Biochemist: A tryptophan on one of the target's helices sits against both helices of our 73-residue minibinder. The target is the TrbM protein from Paracoccaceae, possibly just one domain of it.

Its sequence is: MKYLYLATAVLALSPAAADAGAIESACQRAGKPVSRALCSCIQSVADRTLSRSDQKLAAKLLRDPDKADEIRASRRNSHKAFWERYRAFGSRAEQTCS

The starting binder is: DDDDDDDDDDMNALFRDFLAWMRETKRKIKKAEKALAAGGGSSPATLQRLQFLEFLLEMQTNLFRAFFYYYYN

A model of the two together, with the target as the first chain:
Amino acid sequence: MKYLYLATAVLALSPAAADAGAIESACQRAGKPVSRALCSCIQSVADRTLSRSDQKLAAKLLRDPDKADEIRASRRNSHKAFWERYRAFGSRAEQTCS
Amino acid sequence: DDDDDDDDDDMNALFRDFLAWMRETKRKIKKAEKALAAGGGSSPATLQRLQFLEFLLEMQTNLFRAFFYYYYN
């Protein structure tokens, strides 16, 4: 008898790892090598310091800064607030992951 | 109008602040590179710090181009 399918069902109950964050994905594609453990650490700090839309914007700009069309339509106050959150993210990530 | 002048000053301050942060990051990279070369070339902690700082600088550079390149070109 085949008992193998029972073990497969148990492993499928850990779906949280399937949702790689936008920052983590961009980090793994960075121009210079960054370890997977470091990218994961950076993503966890991003989750505490940046909104979901902040993270999507940052990841898009990491891939191609010329595709910042959403920023072009933004109001100036949105840019300042984003920069303040981004600076806090960078400082926290340096303290936590570096 | 007076309100517009205040906005320009805020953008200039943000620009200078961001440039200062990038310069500091570049200095930290140079320090980490020296530490790696000086005999800690296989130090995992120094390598991790260098990888982090280079990623941070890449993010800073791309944001700078997206936000300030438009205003200066």

How do they fit together?

Structural biologist: Every structure and binding effect we discuss is a computational prediction, not a measurement. That tryptophan, target W83, touches binder L14 and F18 on the first helix and F67 and F68 on the second. Binder F52, F55, M59 and L63 line a largely nonpolar stretch of the target, while binder K28 and R49 form salt bridges with target E94. Each mutant is compared with the baseline, the best design so far.

Biochemist: Is the mutant with K28I and Y71L worth pursuing for binding?

Structural biologist: No, it is predicted to bind far worse. Binder K28, on the first helix, pairs with target E94, while binder Y71, on the second, has no steady partner. Isoleucine cannot form that salt bridge, which may matter, but the mutant cannot be placed reliably on the target, and neither substitution can be blamed alone.

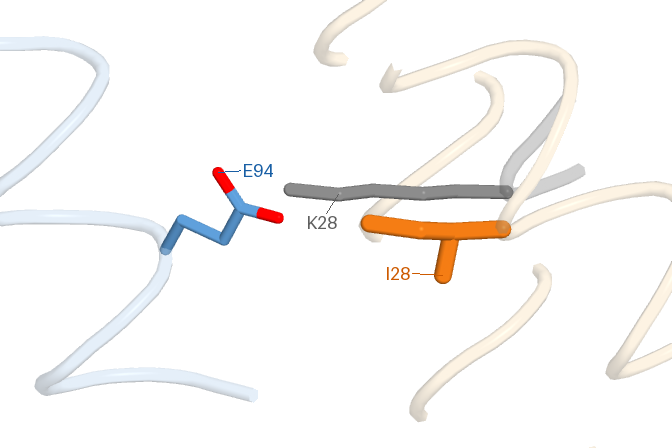
Binder substitution K28I beside target E94, with the old side chain gray, the new one orange and the target's residues blue. Each close-up shows one of several predicted models, with close polar atoms joined by dashes; the discussion ignores those that don't recur across predictions.

Biochemist: Is F67Y likely to hurt the interaction?

Structural biologist: No, the predicted interaction stays about the same. Binder F67 lies against target I71, H79, F82 and W83, whereas the more polar tyrosine keeps only H79. Elsewhere, binder Q51 gains a hydrogen bond to the target backbone and binder E54 loses its salt bridge. The contacts don't explain why those losses cost so little.

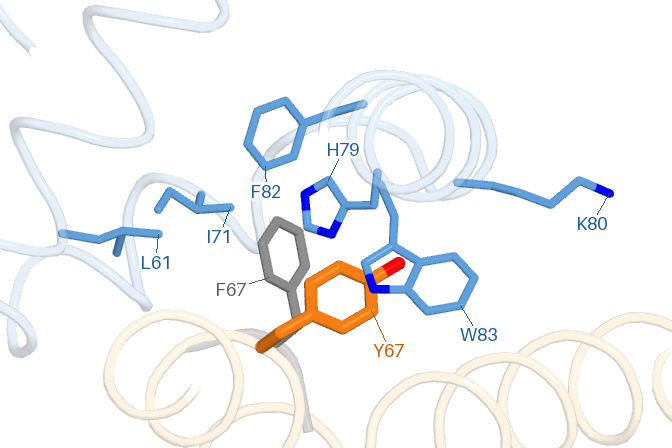
Binder substitution F67Y among target I71, H79, F82 and W83.

Biochemist: Do D17L and L53F make this binder stickier?

Structural biologist: No, it is modelled as about equally sticky. On the binder's first helix, L17 gives up the aspartate's salt bridge with target R87 and only grazes W83. On the second, the larger F53 rests against target E94, which leucine hardly reaches. The effects may offset each other, or both may be small.

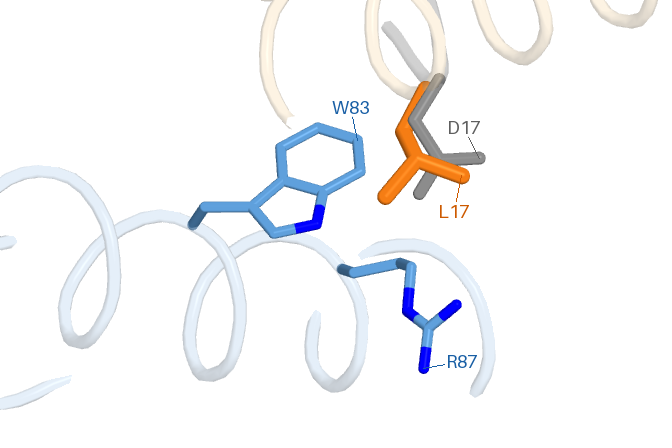
Binder substitution D17L near target W83 and R87.

Biochemist: What's the binding verdict on E58T with L63I?

Structural biologist: Indifferent, with no real change predicted. Both are on the second helix. Binder E58 touches target A30 and hydrogen-bonds to the G31 backbone, while the shorter threonine just brushes target L62. Binder I63 keeps target F82 and Y86 and trades L61 for W83, so this nonpolar patch seems to accept either branched shape.

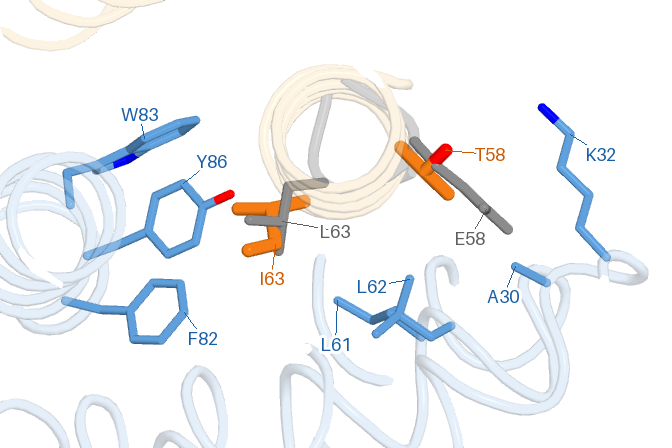
Binder substitutions L63I and E58T with target A30, L61, L62, F82, W83 and Y86.

Biochemist: Is the mutant with F52H and E54H a stronger or weaker binder than the baseline?

Structural biologist: Far weaker, by prediction. Binder F52 nestles among target L38, I42, A93, E94 and S98, and binder E54 forms a salt bridge with target K32. The histidines put a polar ring in a greasy pocket and remove a negative charge. Either could hurt, but there is no dependable bound structure to inspect.

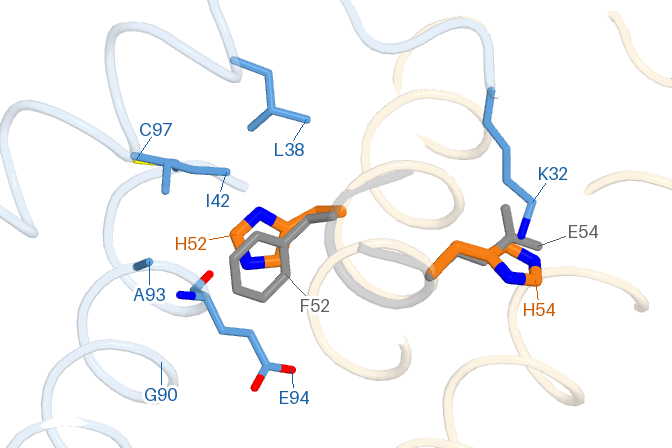
Binder substitutions F52H and E54H with target K32, L38, I42, A93 and E94.

Biochemist: Is D17Y with Q60L worth pursuing?

Structural biologist: Not for binding, which is computed to be essentially unchanged. Binder Y17 lies against target R87 in place of the salt bridge, so that charge pair looks dispensable. Binder Q60 only skims target Y86, and leucine there finds no lasting contact.

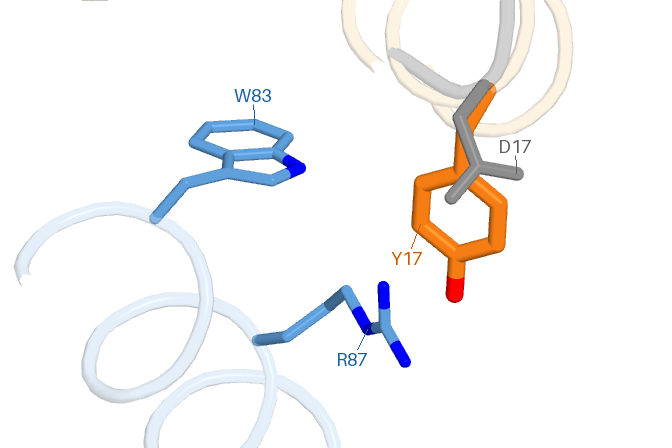
Binder substitution D17Y beside target W83 and R87.

Biochemist: Are W21S and F67Y together likely to hurt the interaction?

Structural biologist: No, it is expected to stay about the same. Binder W21, on the first helix, covers target Y86, R87 and G90, whereas the small serine hardly reaches W83. Binder Y67 keeps target H79 and F82 but loses I71 and W83. New contacts between binder Q51 and target P33 may compensate, though tolerance of losing so large a ring remains unexplained.

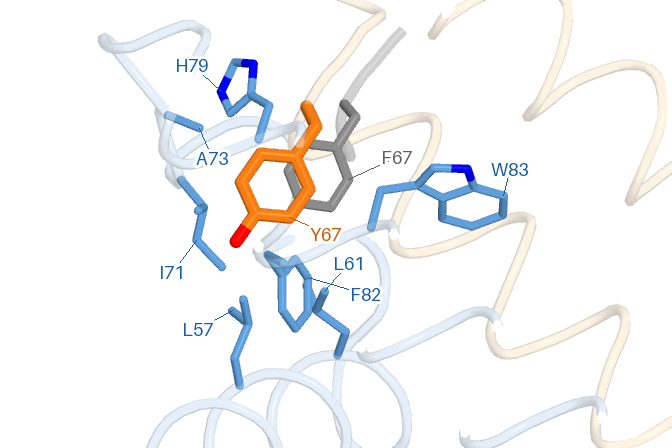
Binder substitution F67Y with target L61, I71, H79, F82 and W83.

Biochemist: Does F18M make the binder stickier?

Structural biologist: Yes, it is predicted to be stickier. Both side chains rest on target W83, but flexible methionine may let the helices settle differently. The gains appear elsewhere: binder D8 and R65 form salt bridges with target R76 and D66, respectively, and the binder M59 backbone hydrogen-bonds to target Y86. F18M joins the baseline.

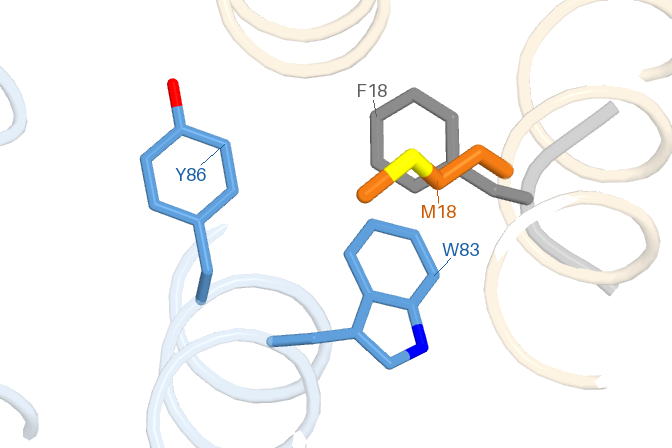
Binder substitution F18M beside target W83 and Y86.

Biochemist: What's the verdict on D17L with L63I?

Structural biologist: Indifferent, with no real change in computed binding. In this baseline, binder D17 leans on target W83, which leucine only grazes. Binder I63 retains the leucine's contacts with target F82, W83 and Y86 and adds L61, so the nonpolar packing seems to be preserved without much benefit.

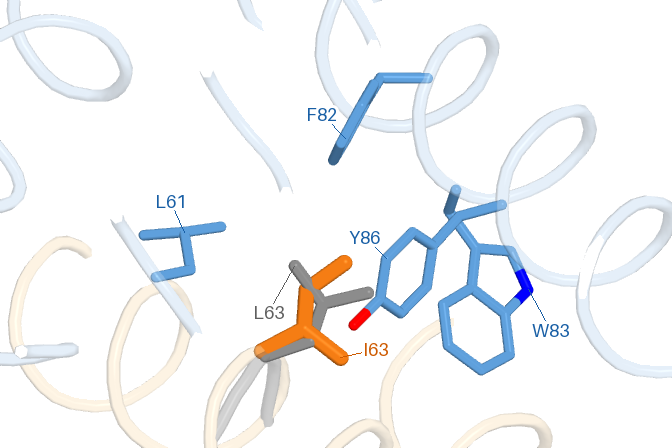
Binder substitution L63I among target L61, F82, W83 and Y86.

Biochemist: Is the D7E and Y71F mutant stronger or weaker than the baseline?

Structural biologist: Neither, it is predicted to be about on par. Binder Y71 now contacts target R76 and hydrogen-bonds to H79, while phenylalanine, lacking the hydroxyl, holds neither. Early in the binder's first helix, the longer E7 reaches target R76 more fully than aspartate does, perhaps offsetting that loss.

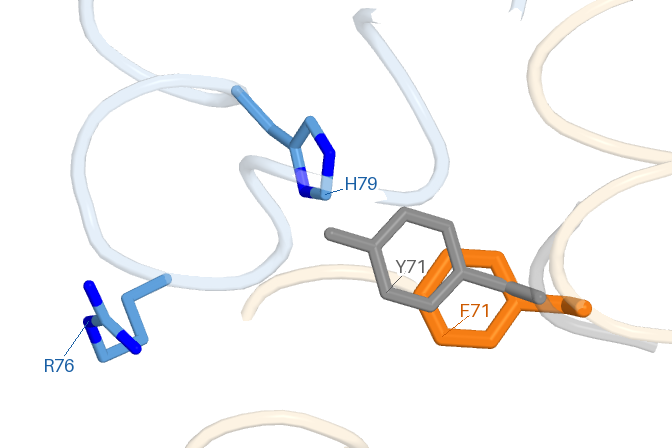
Binder substitution Y71F near target R76 and H79.

Biochemist: Is E54N with F67Y worth pursuing?

Structural biologist: Yes, it is predicted to bind better. Binder Y67 keeps the phenylalanine's contacts with target I71 and H79 and adds a hydrogen bond to the H79 backbone. Binder N54 still touches target K32, without the salt bridge. The new bond may help, but F67Y alone is neutral in the starting design, so E54N or the presence of M18 may matter too. Both substitutions enter the baseline.

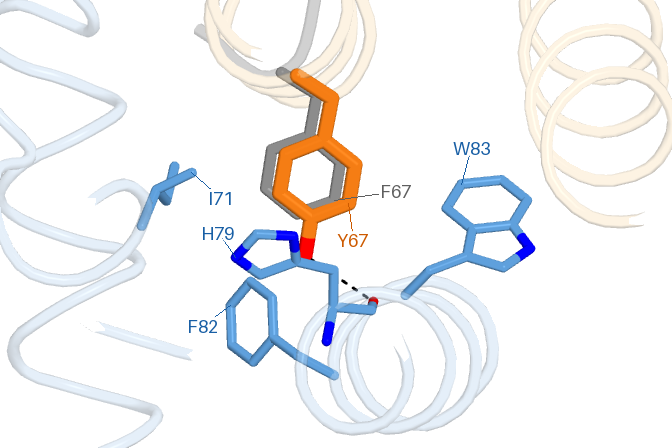
Binder substitution F67Y beside target I71, H79, F82 and W83.

Biochemist: Are F52L and Y70D likely to hurt the interaction?

Structural biologist: Yes, the prediction is that they hurt it badly. Binder L52 keeps the phenylalanine's partners and adds target C97, though it may fill the pocket less well. Near the binder's end, Y70 lies across target I71, R72 and H79, while aspartate offers just a salt bridge with R72. Binder D7 and M11 also lose target R76. The loss of either ring could be responsible.

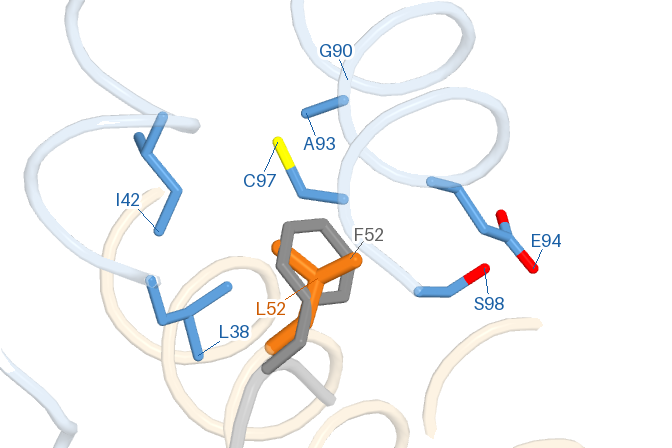
Binder substitution F52L among target L38, I42, A93, E94, C97 and S98.

Biochemist: Do K28H and F52H make the binder stickier?

Structural biologist: No, it is modelled as far less sticky. Binder H28 makes a hydrogen bond to target E94 where lysine makes a salt bridge. Binder H52 stays among target L38, I42 and A93, but burying its polar nitrogens is probably costly. Occupying a pocket need not mean suiting it, although the two effects cannot be separated here.

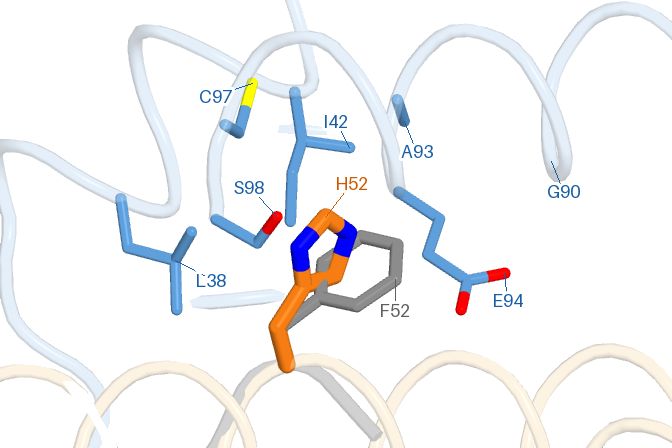
Binder substitution F52H among target L38, I42, A93, E94 and C97.

Biochemist: What's the binding verdict on R49E with L56F?

Structural biologist: Unfavorable, with much weaker predicted binding. Binder R49 pairs with target E94 and hydrogen-bonds to S98. Glutamate loses both bonds and may repel E94. Binder F56 extends beyond the leucine's contact with target G90 to I42, F89 and A93, but binder M59 loses target F89 and its hydrogen bond to Y86. Charge reversal, crowding or both could be at work.

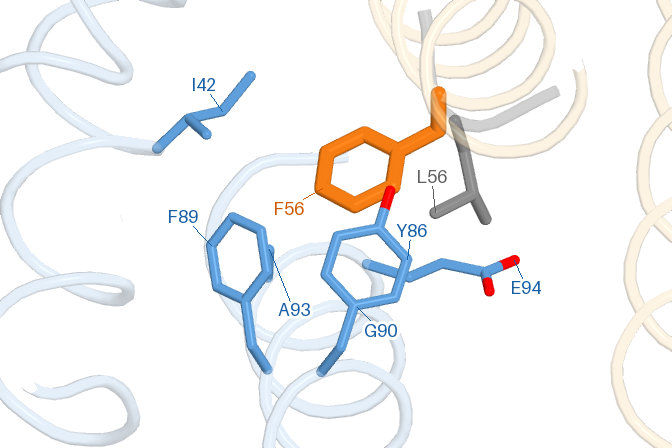
Binder substitution L56F with target I42, Y86, F89, G90 and A93.

Biochemist: Is the Y67E mutant stronger or weaker than the baseline?

Structural biologist: Far weaker in the prediction. Binder E67 forms a salt bridge with target R75 and a hydrogen bond to H79, but the ring's packing against I71 and H79 disappears, along with its backbone hydrogen bond. Binder D7 and M11 lose target R76 too. As the only substitution, it suggests that a charge pair cannot replace an aromatic ring here.

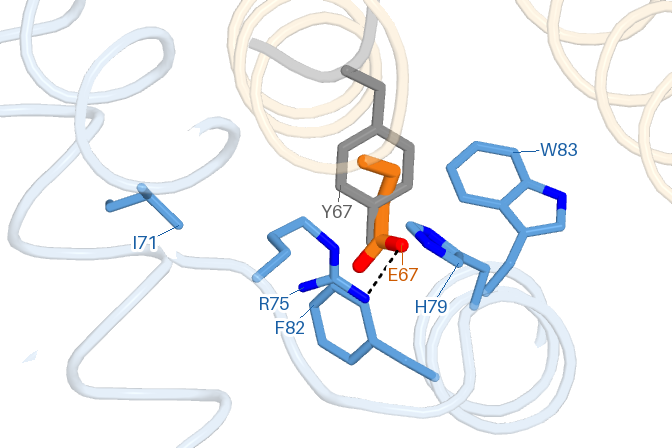
Binder substitution Y67E near target I71, R75 and H79.

Biochemist: Is M18L with Y71Q worth pursuing?

Structural biologist: No, it is expected to bind worse. Binder L18 still meets target W83, but binder Q71 gives up the tyrosine's hold on target R76 and H79 and merely brushes R72. Binder Y67 also loses its hydrogen bond to the target backbone. Since the mutant containing Y71F tolerates losing those position 71 contacts, the branched leucine may share the blame.

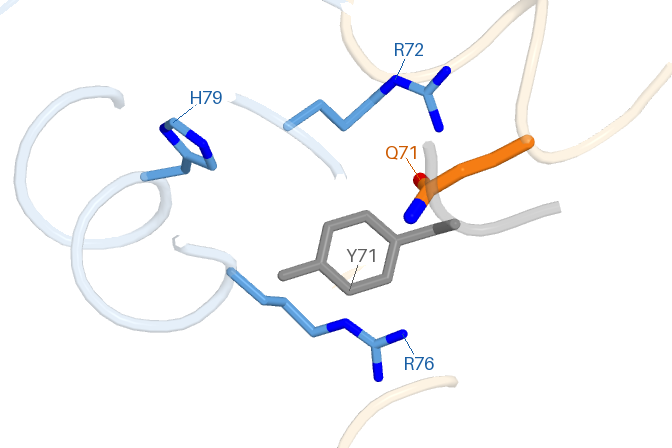
Binder substitution Y71Q near target R72, R76 and H79.

Biochemist: Are L53Q and A66L likely to hurt the interaction?

Structural biologist: Yes, they are predicted to weaken it. Both replace glancing contacts with closer ones: binder Q53 hydrogen-bonds to target E94, and binder L66 presses on target L61 and I71. However, binder R49 loses its salt bridge with E94, and binder D7 and M11 lose target R76. Glutamine may compete with R49, or the bulkier leucine may shift the binder.

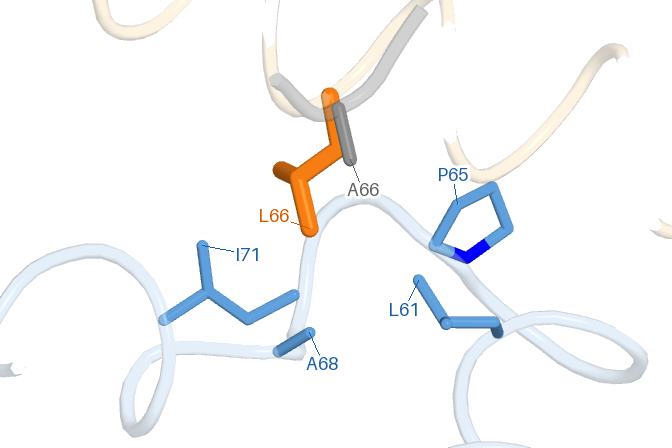
Binder substitution A66L among target L61, P65, A68 and I71.

Biochemist: Do N62S and Y69N make the binder stickier?

Structural biologist: Yes, it is computed to be stickier. Binder N62 hydrogen-bonds to the target L61 backbone and touches P65, while the smaller serine tucks against target L61 and L62. Binder Y69 has no stable partner, but asparagine hydrogen-bonds to target D66. Binder A66 also regains target L61. A closer fit, the new bond or both may explain the gain, and both substitutions are kept.

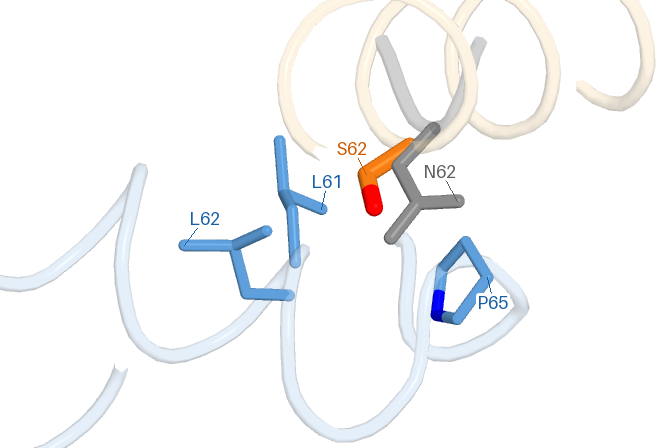
Binder substitution N62S beside target L61, L62 and P65.

Biochemist: Which design is best overall?

Structural biologist: The one carrying F18M, E54N, N62S, F67Y and Y69N. It is predicted to bind far better than the starting design, and its interface is modelled with confidence.

Its sequence is: DDDDDDDDDDMNALFRDMLAWMRETKRKIKKAEKALAAGGGSSPATLQRLQFLNFLLEMQTSLFRAYFNYYYN

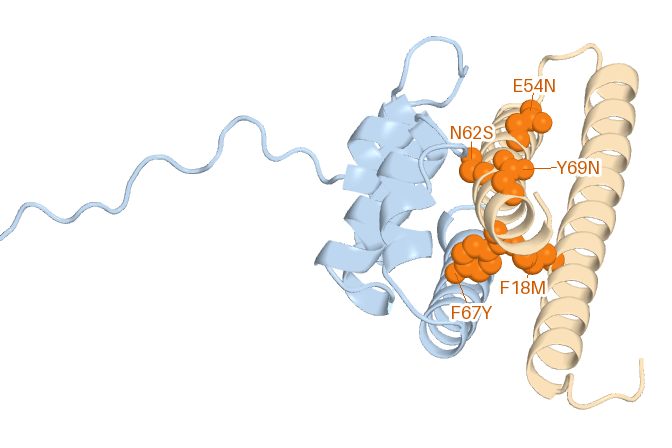
The whole final complex, with the target pale blue, the binder pale orange and the side chains that differ from the start as orange spheres.

Biochemist: So what does this target want from a binder?

Structural biologist: The predictions favor a nonpolar face along the binder's second helix, with F52 in the pocket formed by target L38, I42 and A93, followed by binder F55, M59 and L63. They favor aromatic rings around target I71 and H79, most clearly at binder position 67, with Y70 and Y71 alongside. Against target W83, flexible methionine at binder position 18 does better than phenylalanine.

Around that core, the favored design keeps positive binder K28 and R49 beside target E94, a small side chain at binder positions 62 and 66, and a hydrogen-bonding asparagine at 69 facing target D66. These preferences come from paired substitutions, so they are less certain, as is the need for F52. Binder positions 17, 21, 58, 60 and 63 appear to tolerate the replacements tried.

The predictions argue against trading the rings at binder positions 67 and 70 for acids, putting histidine or leucine at 52, removing the positive charges near target E94, or adding bulk at binder positions 56 and 66, although only Y67E is tested alone. An added contact is not enough in itself, since several mutants gain one locally while losing others across the interface.